Biochemist: The target is a DsrE family protein from Gammaproteobacteria. Its site is a patch of helix and loops bearing acidic side chains and an exposed proline.

Target sequence: MHIAIATTWGPTDTTRATLPFLHARAAREQGDSVTLMLLHDAVLLANGDTAQDIVAFGPPPLGPIFDELAADPQVDVVVCTPCVKVRRIAEGDLHANTRLGTLGDFHRAIRENNATVANYG

Starting minibinder, 71 residues: SVIEELIREFEEVKREFKELKRRGASKKELRRFLYRSQQRLLKKVRESGDQEASEFWLKHIAKPISEALNA

How do they meet?

Structural biologist: Binder helices 2 and 3 surround target P73 and make polar contacts with target Q52 and D67. All structures and binding effects here are computed, not measured.

Biochemist: The start is our reference until a variant beats it. What does the binder swap S66→W do?

Structural biologist: S66, on helix 3, has no consistent target contact. Computed binding goes down. No reliable complex emerges, so contacts cannot explain why.

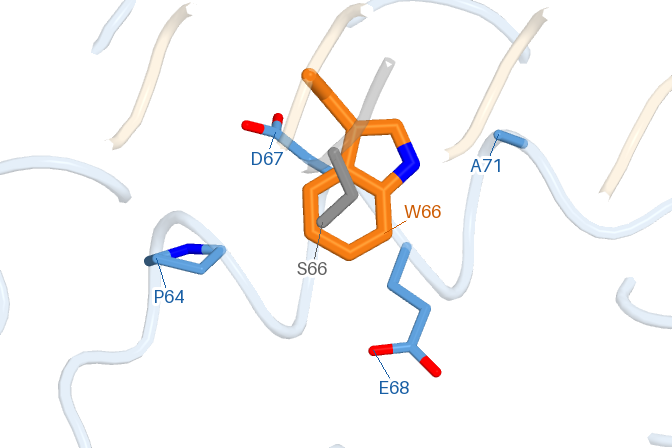
S66→W near target D67 and E68, with the old side chain gray, the new one orange and target residues blue. Dashes in these pictures mark polar contacts in a single prediction; the text counts only contacts that most of the models share.

Biochemist: And S54→F?

Structural biologist: S54, on helix 3, rests against target P73. The variant comes out far behind in the prediction, with no dependable placement. Phenylalanine probably needs too much room.

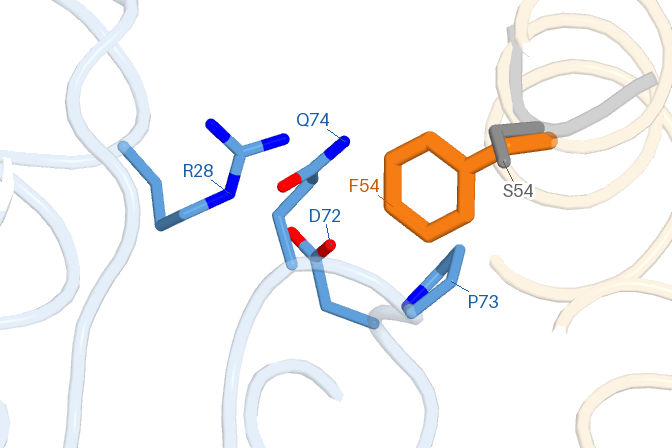
S54→F, overlaid on the reference pose, near target D72 and P73.

Biochemist: What about W57→Y?

Structural biologist: W57, on helix 3, lies against target P73 and hydrogen-bonds to the target's A71 backbone. Computed binding is about unchanged, and W57 stays. Tyrosine makes both contacts, suggesting that either aromatic hydrogen-bond donor serves.

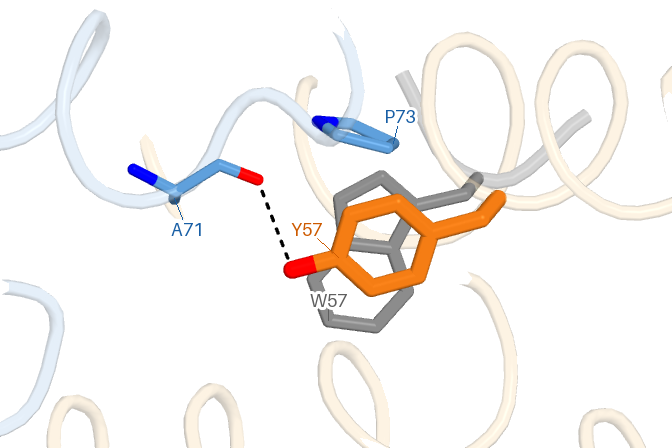
W57→Y beside target A71 and P73.

Biochemist: How does K28→N/R31→S/R36→E fare?

Structural biologist: On helix 2, K28 and R36 graze target D49 and G92 respectively, while R31 hydrogen-bonds to target Q52 and salt-bridges target D67. The calculation disfavors this variant and leaves its placement uncertain. Losing positive charge beside an acidic surface may hurt, but no single swap can be blamed.

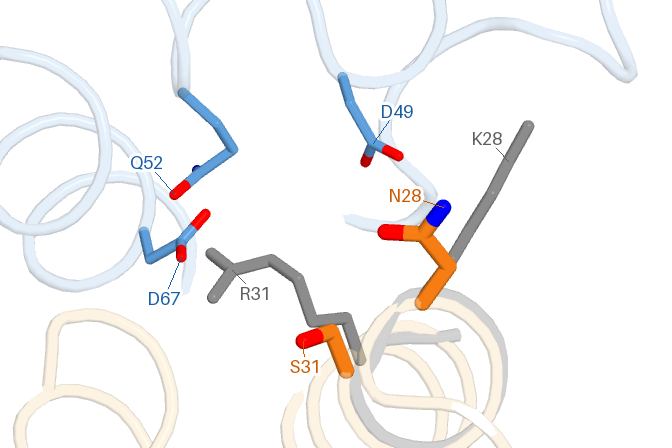
K28→N/R31→S, overlaid on the reference pose, near target D49, Q52 and D67.

Biochemist: And R31→H alone?

Structural biologist: This replaces the arginine reaching target Q52 and D67. The variant is expected to be a weaker binder. Its pose is unresolved; histidine, shorter and mostly neutral, probably cannot maintain the salt bridge.

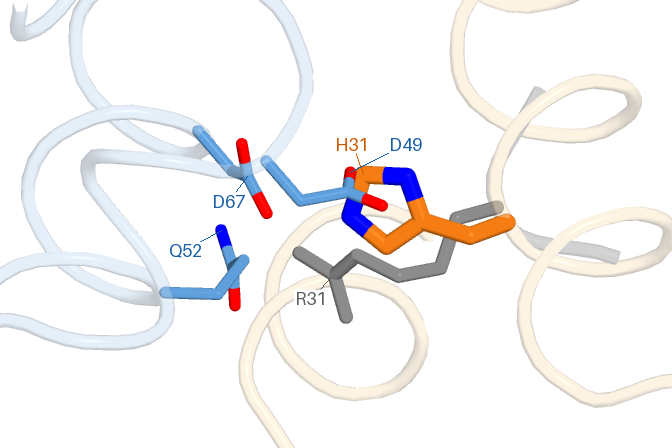
R31→H, overlaid on the reference pose, near target Q52 and D67.

Biochemist: What happens with Q38→H?

Structural biologist: Q38, on helix 2, only brushes target A71 and N97. Computed binding goes down sharply, with no trustworthy pose. A rigid ring may fit poorly here.

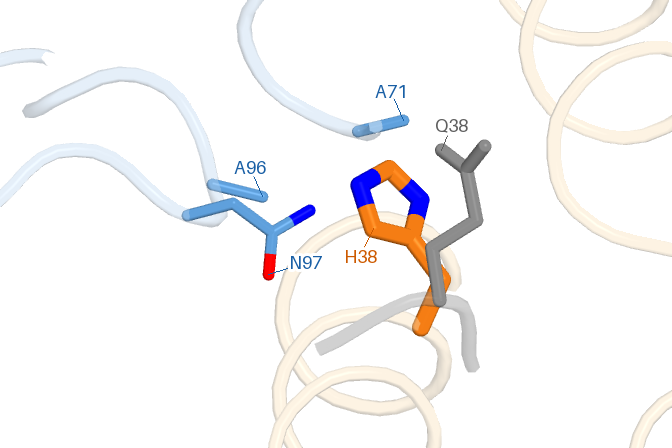
Q38→H beside target A71, A96 and N97.

Biochemist: And Q38→R?

Structural biologist: The same light contacts with target A71 and N97 are at stake. This comes out far behind in the prediction, again without a clear pose. Both replacements are bigger than glutamine, so space may be limited.

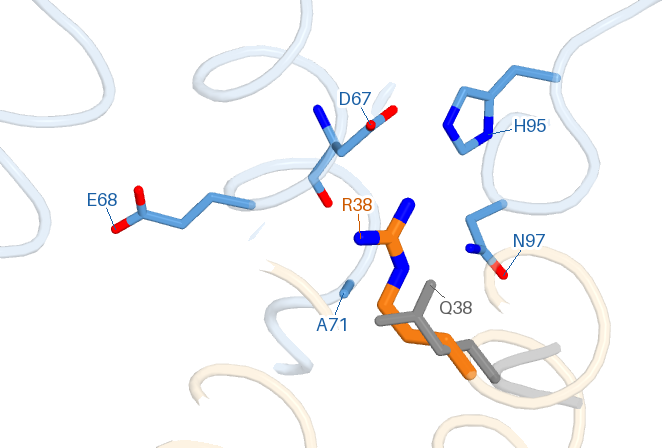
Q38→R, overlaid on the reference pose, near target D67, A71 and N97.

Biochemist: What about R31→T?

Structural biologist: Again, the arginine's partners are target Q52 and D67. The calculation strongly disfavors threonine and finds no convincing arrangement. Like serine and histidine, it lacks arginine's reach and steady charge, which seem to matter.

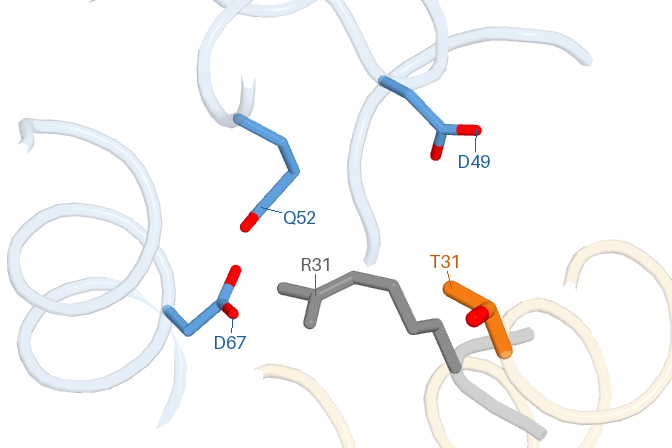
R31→T beside target D49, Q52 and D67.

Biochemist: And L42→N?

Structural biologist: L42, on helix 2, nestles against target A71 and P73. Computed binding goes down steeply, and the pose becomes uncertain. A polar amide probably suits this nonpolar patch poorly.

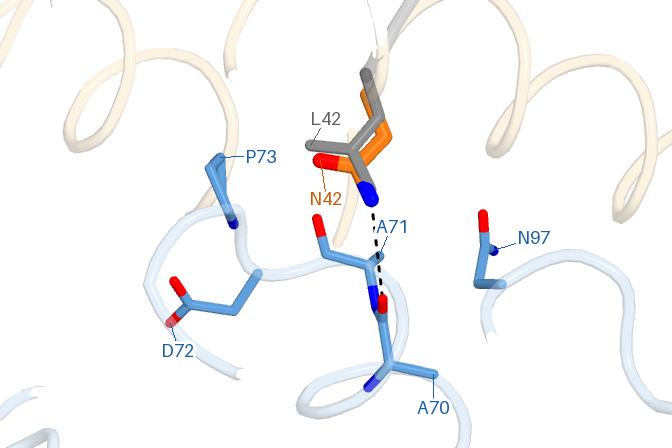
L42→N beside target A71 and P73.

Biochemist: What does Y35→R do?

Structural biologist: Y35, on helix 2, hydrogen-bonds to target Q52 and D67 and leans on target D67 and H95. The variant comes out ahead in the prediction and becomes the reference. R35 salt-bridges target D49 and D67, hydrogen-bonds to target Q52 and H95, and still lies against that histidine. Pairing with both acids probably helps. Binder Q38 also gains a hydrogen bond to target N97, as does binder N70 to target Q52 and D67.

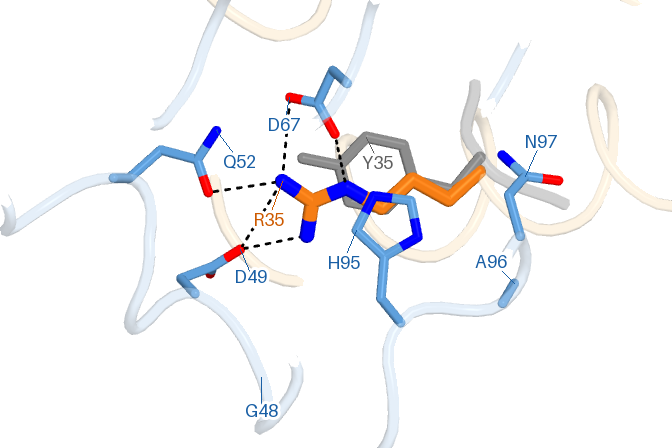
Y35→R among target D49, Q52, D67 and H95.

Biochemist: And R46→Y?

Structural biologist: R46, on helix 2, touches target P73 and hydrogen-bonds to the backbone of target D72 and V75. This is expected to be a much weaker binder, with no reliable placement. Tyrosine presumably cannot span backbone carbonyls as arginine can.

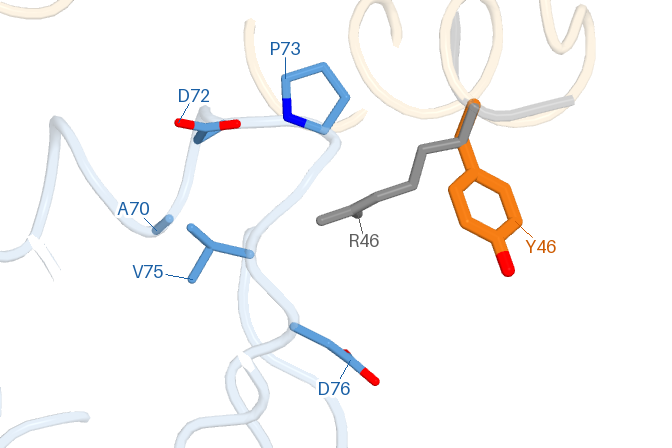
R46→Y, overlaid on the reference pose, near target D72, P73 and V75.

Biochemist: How about K18→R/S66→W/A68→E?

Structural biologist: Binder K18, on helix 1, and A68, on helix 3, have no lasting target contacts; S66 now skims target D67 and E68. Computed binding goes up, and all three swaps enter the reference. Only W66 meets the target, at D67. Binder R35 trades its hydrogen bond with target Q52 for ones with target G48 and N97, while binder Q39 loses some contact with target A96 and N97. Tryptophan's broad surface may help, but S66→W alone is disfavored in the starting design, so any benefit may depend on R35 or the accompanying swaps.

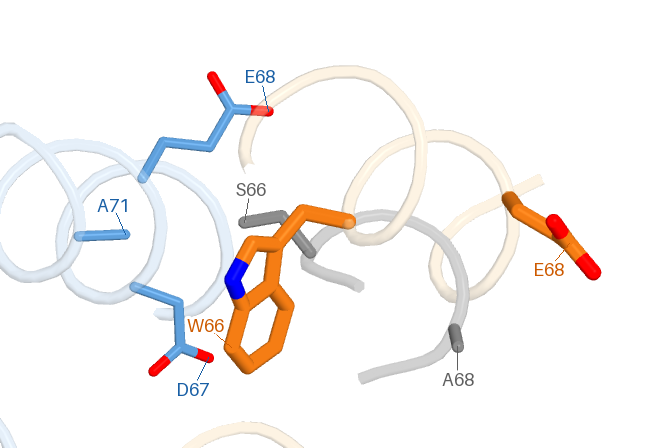
S66→W/A68→E with target D67, E68 and A71.

Biochemist: And L58→N?

Structural biologist: L58, on helix 3, sits against target D72. The variant is heavily disfavored by the calculation and has no settled pose. Leucine's nonpolar bulk probably helps seat this loop.

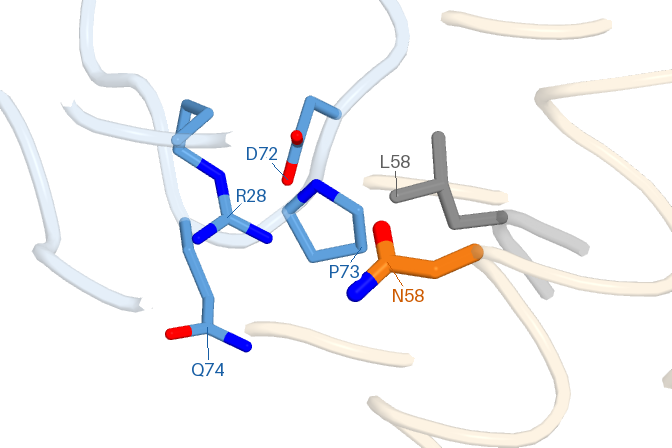
L58→N, overlaid on the reference pose, near target D72 and P73.

Biochemist: What about F17→L?

Structural biologist: F17, on helix 1, makes no sustained target contact. The calculation favors the swap, so it joins the reference. L17 also stays off the target, but binder K28 and Q39 now press against target D49 and A96 respectively, and binder R32 hydrogen-bonds to the target's G92 backbone. Binder R35 loses its bonds to target G48 and N97. The helices may settle differently, though the contacts offer no direct explanation.

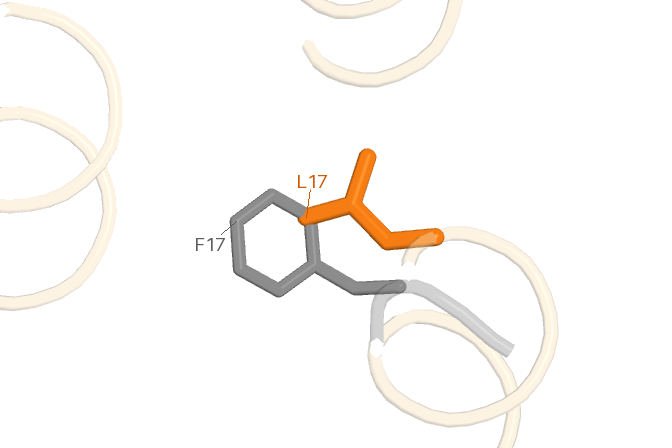
F17→L, with no target residue near enough to draw.

Biochemist: And A62→F?

Structural biologist: A62, on helix 3, just reaches target A71. The variant comes out far behind in the prediction, although F62 contacts target D67, E68 and A71. Binder N70 loses its contact with target P64, so the ring may wedge the helix end away.

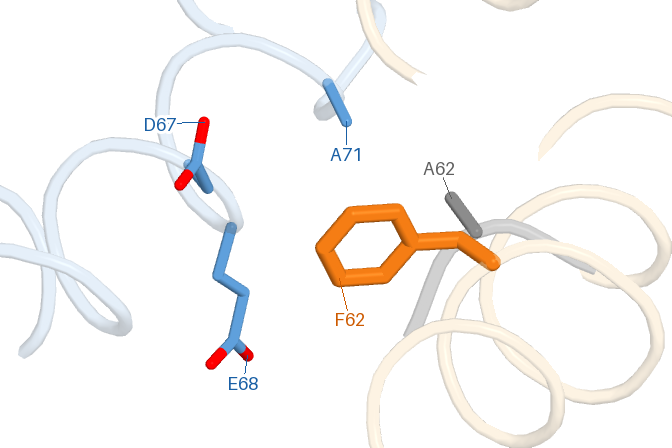
A62→F beside target D67, E68 and A71.

Biochemist: What does W66→R do?

Structural biologist: W66 lies against target D67. Computed binding goes down, so tryptophan stays. R66 touches target E68 without forming a salt bridge. Binder Q38 gains contacts, but binder L42 loses target N97 and binder S54 loses target P73. In this setting, a broad ring seems more useful than added positive charge.

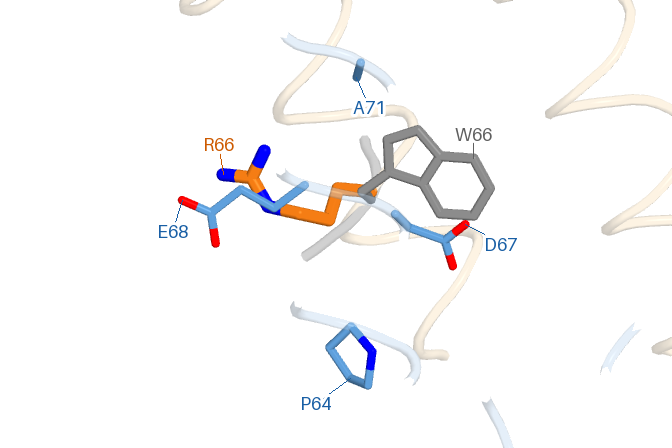
W66→R beside target D67 and E68.

Biochemist: Which design is best overall?

Structural biologist: The one carrying F17→L/K18→R/Y35→R/S66→W/A68→E. It is expected to be a much stronger binder than the start, and its interface is predicted with confidence.

Final sequence: SVIEELIREFEEVKRELRELKRRGASKKELRRFLRRSQQRLLKKVRESGDQEASEFWLKHIAKPIWEELNA

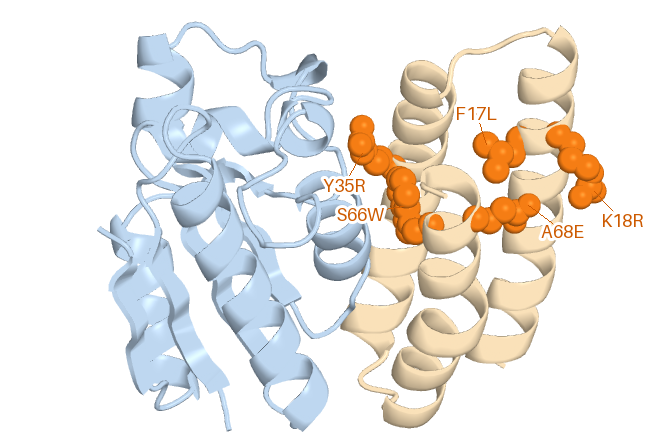
The final complex, with the target pale blue, the binder pale orange and side chains differing from the start as orange spheres.

Biochemist: So what does this target want from a binder?

Structural biologist: The predictions favor long, positive side chains at binder positions 31 and 35, facing target D49 and D67. Around target A71 to P73, they favor nonpolar L42 and L58, a small residue at 54, tryptophan or tyrosine at 57, and R46 bonding to the target backbone. Binder Q39 and V45 also make contacts but are untested. Leucine is preferred to phenylalanine at binder position 17, and tryptophan to arginine at 66, though W66 is favored only alongside other swaps. The predictions argue against enlarging binder positions 38, 54 or 62, making the interface leucines polar, or giving up R31 or R46.